# Recognition of RsfS by a nanobody

An aspartate, a charged residue amid largely hydrophobic surface, distinguished this site on the ribosomal silencing factor RsfS from Bacteroidota. All structures and outcomes were computed rather than measured, each effect coming from a comparison of predicted interfaces.

Target: MIKKPKVADAQTLVKVINDSLLEKKGEDILILDLKKTGTSVCDYFVICTGKSETHVNTLAQYVEHNVQEVLKDKPWQKEGYENKEWILLDYVNVIVHVFQAKSRNFYRLEQLWADGEVIAI

Starting nanobody: QVQLQESGGGLVQPGGSLRLSCAASGRISSTYIMSWFRQAPGKEREFVAVARWSGDNAFYADSVQGRFTVSRDDAKNTVYLQMNSLKPEDTAVYYCAILNLRRFPDRYDYWGQGTQVTVSA

In silico complex, binder last:
Amino acid sequence: MIKKPKVADAQTLVKVINDSLLEKKGEDILILDLKKTGTSVCDYFVICTGKSETHVNTLAQYVEHNVQEVLKDKPWQKEGYENKEWILLDYVNVIVHVFQAKSRNFYRLEQLWADGEVIAI
Amino acid sequence: QVQLQESGGGLVQPGGSLRLSCAASGRISSTYIMSWFRQAPGKEREFVAVARWSGDNAFYADSVQGRFTVSRDDAKNTVYLQMNSLKPEDTAVYYCAILNLRRFPDRYDYWGQGTQVTVSA
């Protein structure tokens, strides 16, 4: 059994992620609380659009940087840095999705989890 | 590893119905989403529908909205595409594919071999 490093609670993590995305001008940031959806994927999705491969990369890297600096937490898994069409940062209870617009429309995660609760922070 | 096998294609007249099946071998969890794509001769593969493995939420391409419905049978490890009010434009090879939300966000990991649907008077 692999144990995660010490992490802040999921709500605190979501706040740091959201602030990081805002600071780097992330577009269409959406936070979904999935706890009541009957899914066991995670507690929160944080979904964001970047304007380009470079912007998607900057957004994801800045989230990683700030979460490490503020909370001493790092993703359990991360994917998508090779193509930068969709970068996924898996913090176990929170999954961050940074998309280019075309990929966000293609995968439609927010429509699939439309029964999630939209959170305003 | 997951393997997918589509079935249920065939020849049908305009206005008719078919139900496609996508049977999965191996364990499928709530972290997966399932998609249907189709490819007509000489055209690029296009999105048809996407559903999450857990729950009832699905999303459809505009061209099939209201005519096609995704469902699943967890006991049979199978996803269905019910196609009603079929049109000649629906003629294509139909593929199912799956994506693991916690891995490989830049591509669908597993694809079936396809099943032919032909809509012709």
């Amino acid at each position: 059994m692999i144990k995660k490093p010490k992490v802040a609670d999921a709500q605190t993590l979501v706040k740091v992620i959201n602030d990081s995305l805002l600071e780097k001008k992330g577009e269409d940031i959406l936070i979904l609380d999935l706890k009541k959806t009957g899914t066991s994927v995670c507690d929160y999705f944080v979904i964001c659009t970047g304007k380009s491969e470079t912007h998607v990369n900057t957004l994801a890297q800045y989230v990683e940087h700030n979460v490490q600096e503020v909370l001493k937490d790092k993703p359990w898994q991360k994917e998508g840095y090779e193509n930068k069409e969709w970068i996924l940062l898996d913090y176990v209870n929170v999954i961050v999705h940074v998309f280019q617009a075309k990929s966000r429309n293609f995968y439609r995660l927010e429509q699939l989890w439309a029964d999630g609760e939209v959170i305003a922070i | 590893q997951v393997q997918l096998q589509e079935s249920g294609g065939g020849l049908v007249q305009p206005g008719g119905s078919l139900r496609l099946s996508c049977a999965a071998s191996g364990r499928i969890s709530s972290t997966y989403i399932m998609s249907w794509f189709r490819q007509a001769p000489g055209k690029e593969r296009e999105f048809v529908a996407v559903a999450r493995w857990s729950g009832d939420n699905a999303f459809y391409a505009d061209s099939v909205q209201g005519r096609f419905t995704v469902s699943r049978d967890d006991a049979k490890n199978t996803v269905y595409l019910q196609m009603n009010s079929l049109k000649p434009e629906d003629t294509a090879v139909y593929y199912c594919a799956i994506l693991n939300l916690r891995r490989f966000p830049d591509r669908y990991d597993y694809w079936g071999q396809g099943t032919q649907v032909t809509v012709s008077a």

Residues were numbered sequentially along each chain, without an antibody scheme. Each step modified the current lead, the best design so far, and was judged against it.

## The surface around target Leu112 and Trp113

Step 1, I33Y, replaced a CDR1 isoleucine that rested against target Leu112 and Trp113. The variant scored below the starting design. It had no reliable pose, perhaps because tyrosine was too bulky for this hydrophobic contact.

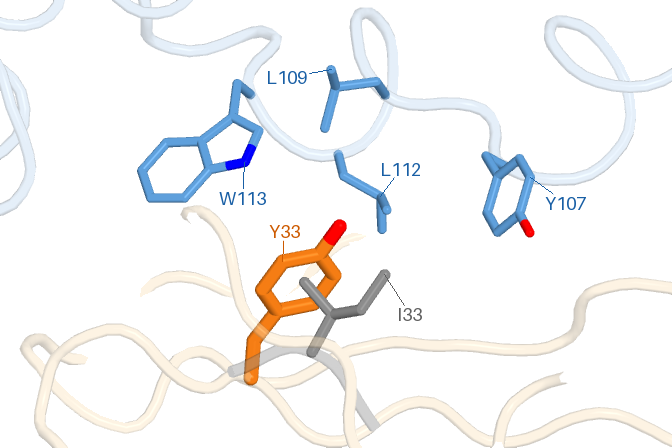
I33Y near target Leu112 and Trp113, with the old side chain gray, the new one orange and target residues blue. In every panel, a dashed line is a polar contact in that particular model; the discussion ignores those that don't recur across predictions.

Step 2 combined V50Y, R52F and F59D in CDR2. Binder Val50 had touched target Leu112, and binder Phe59 target Arg108 and Gln111. Binder Arg52 had hydrogen-bonded to the target's Leu112 backbone, lain against Trp113 and formed a salt bridge with Asp115. The combination came out far behind in the prediction and could not be placed confidently. Phenylalanine cannot reproduce arginine's polar bonds, although any of the substitutions could have contributed.

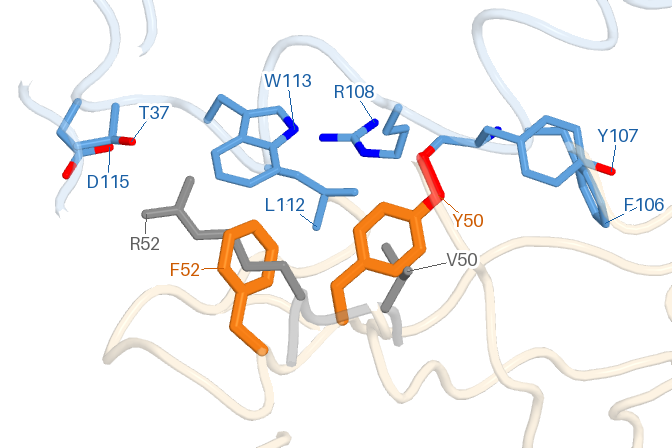
R52F and V50Y near target Leu112, Trp113 and Asp115.

Step 3 changed the same positions with V50M, R52P and F59T, adding R103Y at a CDR3 arginine that grazed target Gln77 and Glu79. This was a far poorer predicted binder, with an uncertain pose. Proline removed the same charge and may also have distorted the backbone, but its effect was not isolated.

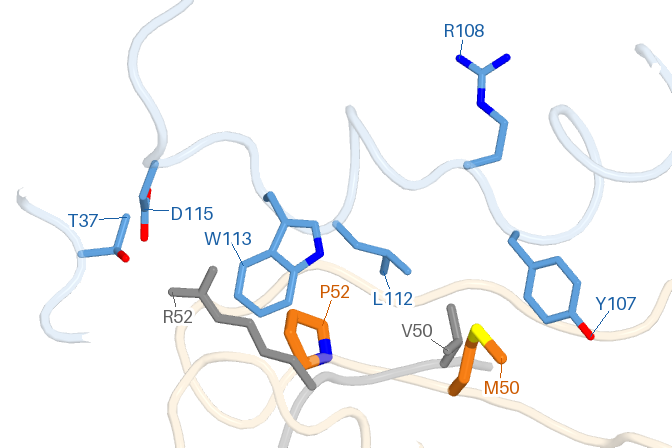
R52P and V50M near target Leu112, Trp113 and Asp115.

Step 4 introduced T31V, V50I, L101F and Y108K. On the target, the threonine had brushed Val41, the valine had met Leu112, the leucine Leu109 and Trp113, and the tyrosine Phe106 and Tyr107. The variant was inferior by the score. Disturbed hydrophobic packing was a plausible cause, though no dependable pose was available to show it.

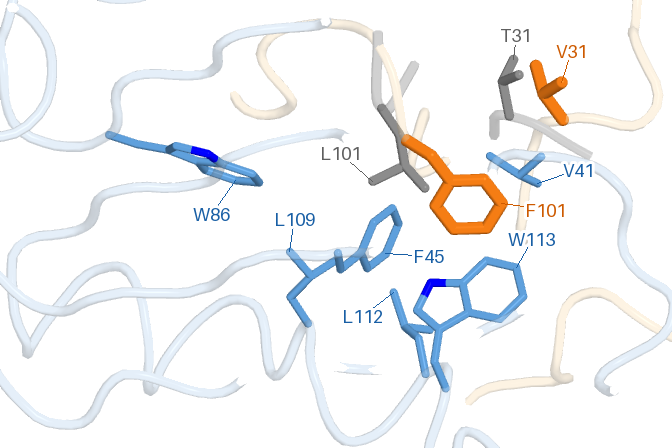
L101F and T31V near target Val41, Leu109 and Trp113.

## Target Asp90 and the CDR3 loop

Step 5, R102M, replaced an arginine that formed a salt bridge with target Asp90, hydrogen-bonded to the backbones of target Val41 and Val92, and lay against target Ile95. Methionine scored below the current lead and left the pose unresolved. Since it offers a long chain without the charge or hydrogen-bond donors, the polar contacts probably mattered.

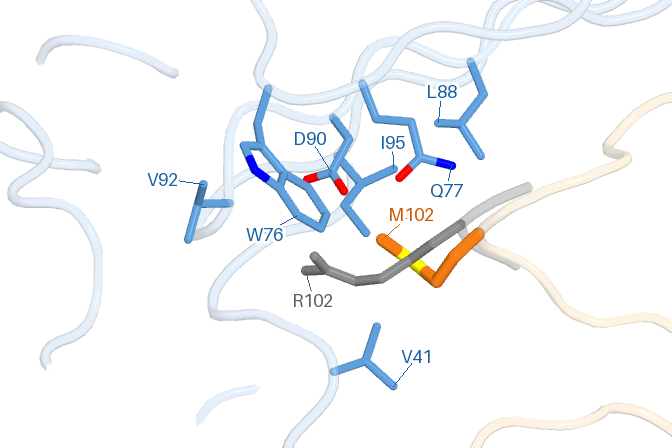
R102M near target Val41, Asp90, Val92 and Ile95.

Step 6 replaced that arginine through R102F, alongside I33V at the contact with target Leu112 and Trp113, and F104I at a residue skimming target Glu79. The result was a poorer predicted binder without a trustworthy pose. A need for arginine would fit, though the other substitutions clouded the inference.

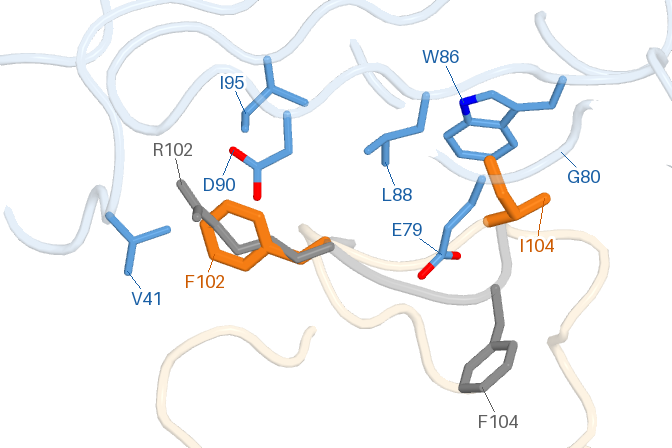
R102F and F104I near target Glu79, Asp90 and Ile95.

Step 7, D106S, altered an aspartate hydrogen-bonded to target Asn83. It scored about level with the starting design, which remained the current lead. Serine made no lasting target contact, suggesting that the bond was dispensable.

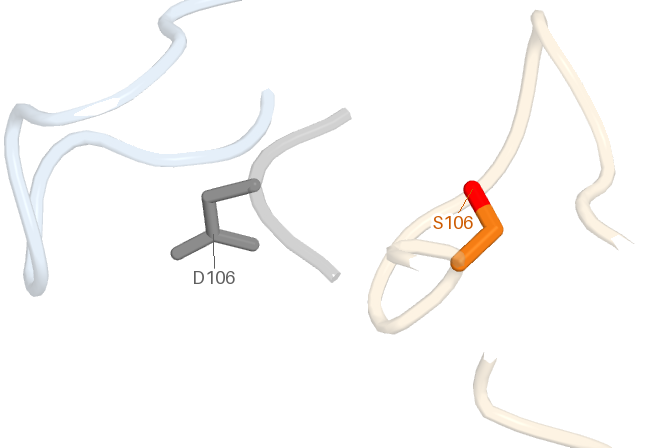
D106S, with the old binder laid onto the new pose and no target residue close enough to draw.

## The face spanning target Val41, Trp86 and Trp113

Step 8 brought T31E, M34V and L101I. The threonine had lightly touched target Val41, the methionine had no persistent contact, and the leucine had met target Leu109 and Trp113. This design scored far above the start and became the current lead. Binder Glu31 now packed against target Val41, and binder Ile101 against target Phe45, Trp86 and Trp113, while binder Val34 made no steady contact. Binder Arg52 gained packing with target Leu112, and binder Asn57 lost its bond to target Asp115. Isoleucine's branching may have suited the aromatic surface, but no substitution could be credited alone.

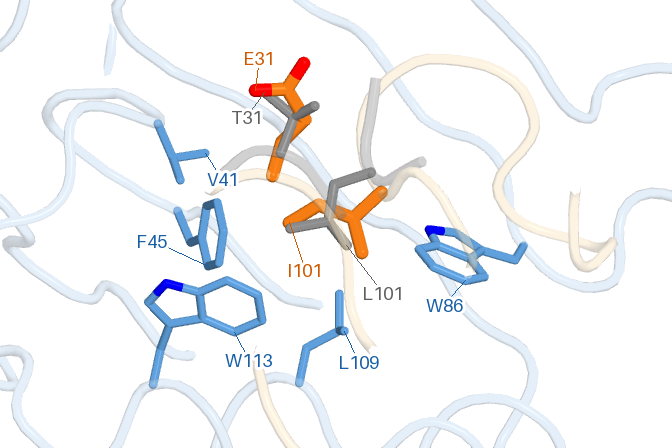
L101I and T31E near target Val41, Phe45, Trp86 and Trp113.

Step 9 combined I33L, N57G, L99G and F104G. On the target, the isoleucine had touched Leu112 and Trp113, the asparagine had packed against Leu112 and bonded to its backbone, the leucine had met Trp86 and Tyr107, and the phenylalanine had grazed Glu79. The variant came out ahead in the prediction, and all four substitutions were kept. Binder Leu33 retained both partners, while the glycines made little contact. Binder Ser30 gained a bond to the target Ser40 backbone, and binder Phe59 and Arg102 gained packing with target Tyr107 and Asp90, respectively, though some packing elsewhere disappeared. Smaller side chains may have let the loops settle differently.

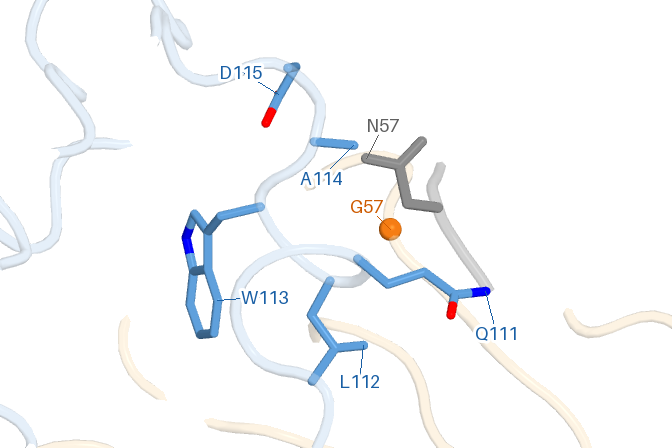
N57G near target Gln111, Leu112 and Asp115.

Step 10, R102G, removed the side chain that paired with target Asp90 and bonded to the target backbone. The design fell far behind in the prediction and had no credible pose. As with methionine, the lost polar network was the likely cause.

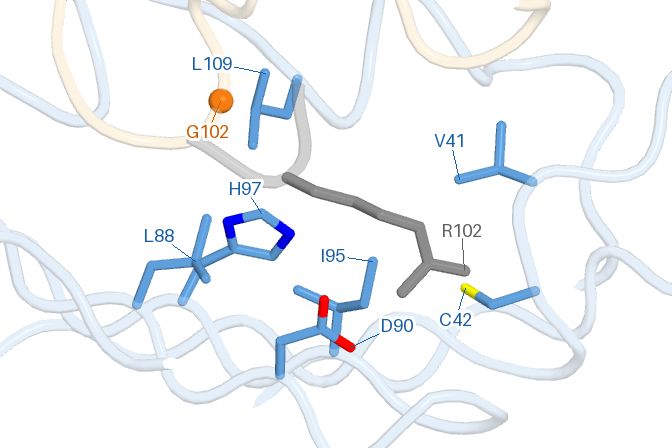
R102G laid onto the earlier design's pose, near target Val41, Asp90 and Ile95.

Step 11 comprised L33Y, I101L and R103Y. On the target, the leucine had contacted Leu112 and Trp113, the isoleucine Leu109 and Trp113, and the arginine, faintly, Gln77, Glu79 and Trp86. The variant was far inferior by the score. Binder Tyr33 made no stable contact, binder Leu101 met target Val41 and Trp113, and binder Tyr103 remained peripheral. Together with step 1, this suggested that tyrosine fitted binder position 33 poorly, although reverting position 101 may also have hurt.

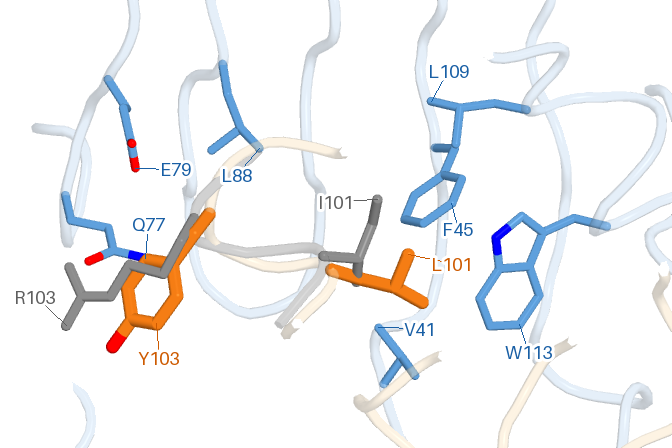
I101L and R103Y near target Val41, Gln77, Glu79 and Trp113.

## The edges at target Thr39 and Gln77

Step 12 made S30N, G55Q and R103M. The serine had touched target Thr39 and bonded to the target Ser40 backbone, the glycine had skimmed Thr39, and the arginine had brushed target Gln77, Glu79 and Trp86. It scored far below the current lead. Binder Gln55 added hydrogen bonds to target Thr39 and the target Thr37 backbone, but binder Asn30 lacked serine's bond, and binder Met103 stayed marginal. Binder Pro105 and Asp106 lost target Phe99 and Trp86, respectively. These mixed changes did not clearly explain so large a drop.

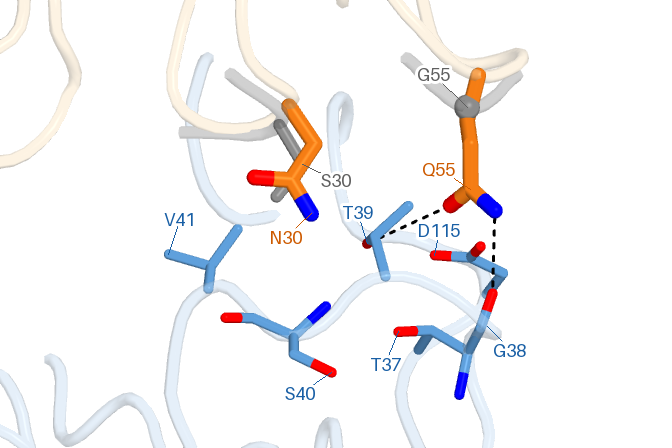
S30N and G55Q near target Thr37, Thr39 and Ser40.

Step 13 applied R103Y alone to that lightly engaged arginine. The prediction was essentially unchanged, and the substitution was not kept. Tyrosine packed against target Gln77 without evident benefit, so the loss in step 11 probably arose from its companions.

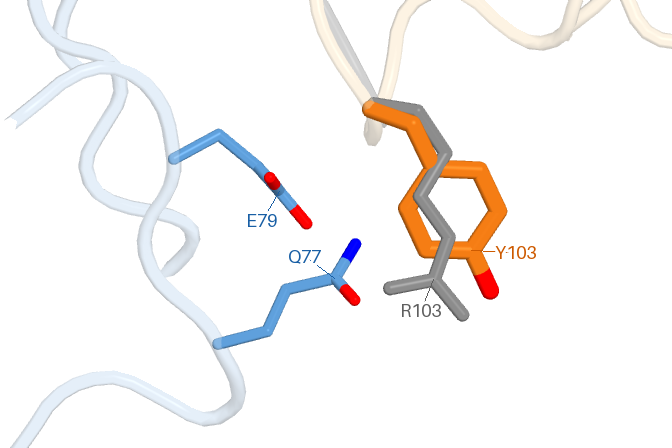
R103Y near target Gln77 and Glu79.

Step 14 joined E31L, R52S, R102I and R107T. The glutamate had rested on target Val41, and the arginines had formed salt bridges with target Asp115, Asp90 and Glu79, respectively. A far poorer predicted binder resulted, with no settled pose. Leaving the target's carboxylates without partners was a likely reason.

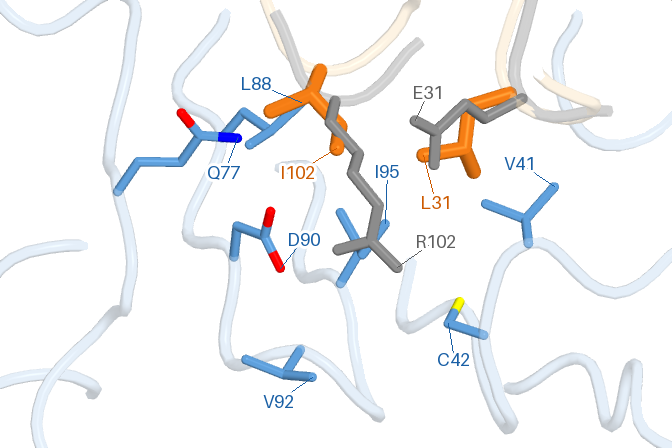
R102I and E31L laid onto the earlier design's pose, near target Val41 and Asp90.

Step 15 introduced S30E, V50L and G57Y. The serine had engaged target Thr39 and Ser40, the valine had grazed target Leu112, and the glycine target Gln111 and Leu112. The design scored below the current lead. Binder Glu30 kept serine's contacts and added a bond to target Thr39, binder Tyr57 packed against target Gln111 and Leu112, and binder Leu50 made only slight contact. As in step 12, however, binder Pro105 and Asp106 lost target Phe99 and Trp86, so gains at one edge may have cost CDR3 its fit.

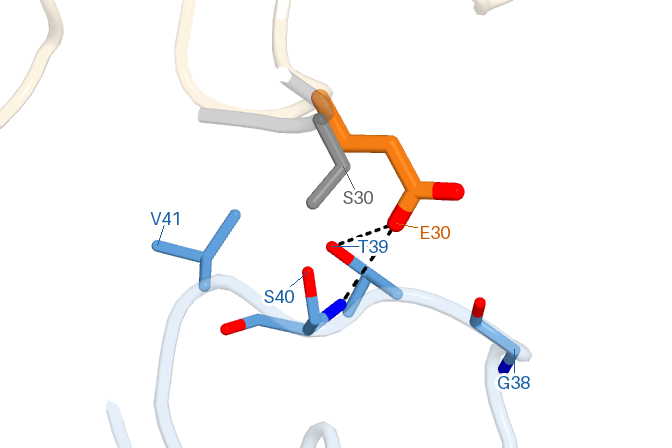
S30E near target Thr39 and Ser40.

## The aromatic surface at target Trp86 and Tyr107

Step 16, D106G, removed an aspartate that by then hydrogen-bonded to target Trp86 and lay against both it and target Tyr107. The variant was superior by the score and became the current lead. Glycine only brushed target Tyr107, but binder Arg107 gained a salt bridge with target Glu82 and packing against target Trp86, while binder Glu31 lost its packing with target Val41. Glycine may have freed the neighboring arginine to move. Serine had made little difference in an earlier background, so charge removal alone seemed a weaker explanation.

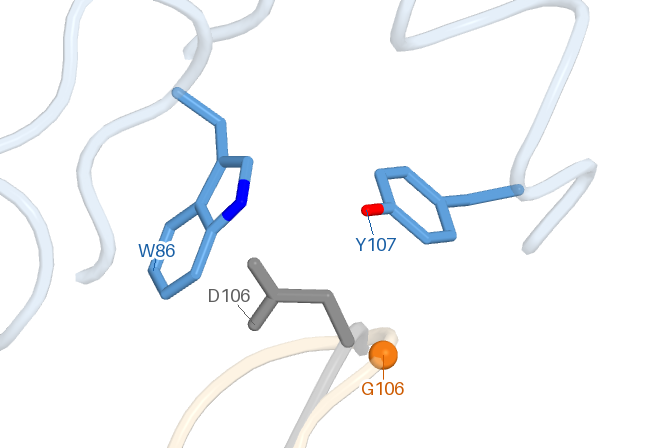
D106G near target Trp86 and Tyr107.

Step 17, F59Y, added a hydroxyl to a ring lying against target Tyr107, Arg108 and Leu112. It scored on a par with the current lead and was not retained. Tyrosine preserved the packing and bonded to the backbones of target Phe106 and Tyr107, while binder Ser30 lost packing with target Thr39. The new bonds may merely have replaced bonds to water.

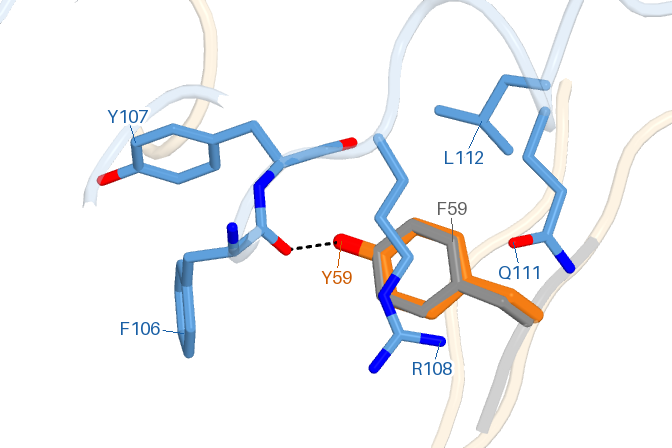
F59Y near target Phe106, Tyr107, Arg108 and Leu112.

## The whole interface

The best design came from step 16 and carried T31E, I33L, M34V, N57G, L99G, L101I, F104G and D106G. It scored far above the start, with a confidently predicted interface.

Final nanobody: QVQLQESGGGLVQPGGSLRLSCAASGRISSEYLVSWFRQAPGKEREFVAVARWSGDGAFYADSVQGRFTVSRDDAKNTVYLQMNSLKPEDTAVYYCAIGNIRRGPGRYDYWGQGTQVTVSA

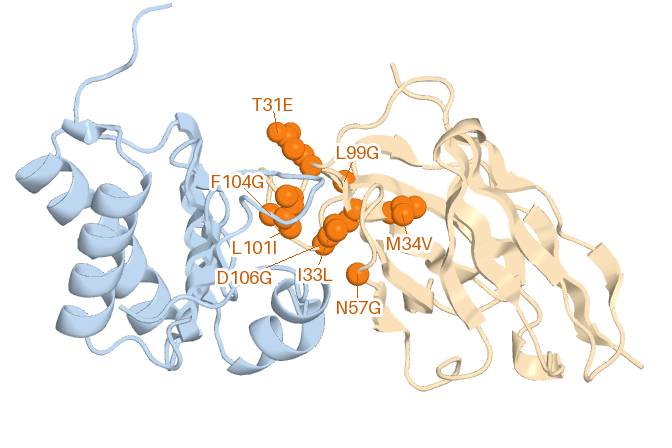
The final complex, with the target pale blue, the binder pale orange and side chains that differ from the start as orange spheres.

The predictions favored arginines facing the target's acidic residues. The clearest case was binder Arg102, which paired with target Asp90 and bonded to nearby backbone. Binder Arg52 met target Asp115, and binder Arg107 met target Glu79 and Glu82, though neither was replaced alone.

They also favored aliphatic side chains, binder Leu33 and Ile101, around target Trp113, and an aromatic ring at binder position 59. Binder Pro105 covered target Trp86, Phe99 and Tyr107, and binder Ser30 held the target Ser40 backbone. Glycine was preferred at binder position 106 and, within a combined change, at 57, 99 and 104. The changes to avoid, by these predictions, were replacing binder Arg102, placing tyrosine at binder position 33, and combinations that removed binder Arg52 or enlarged side chains facing target Thr39.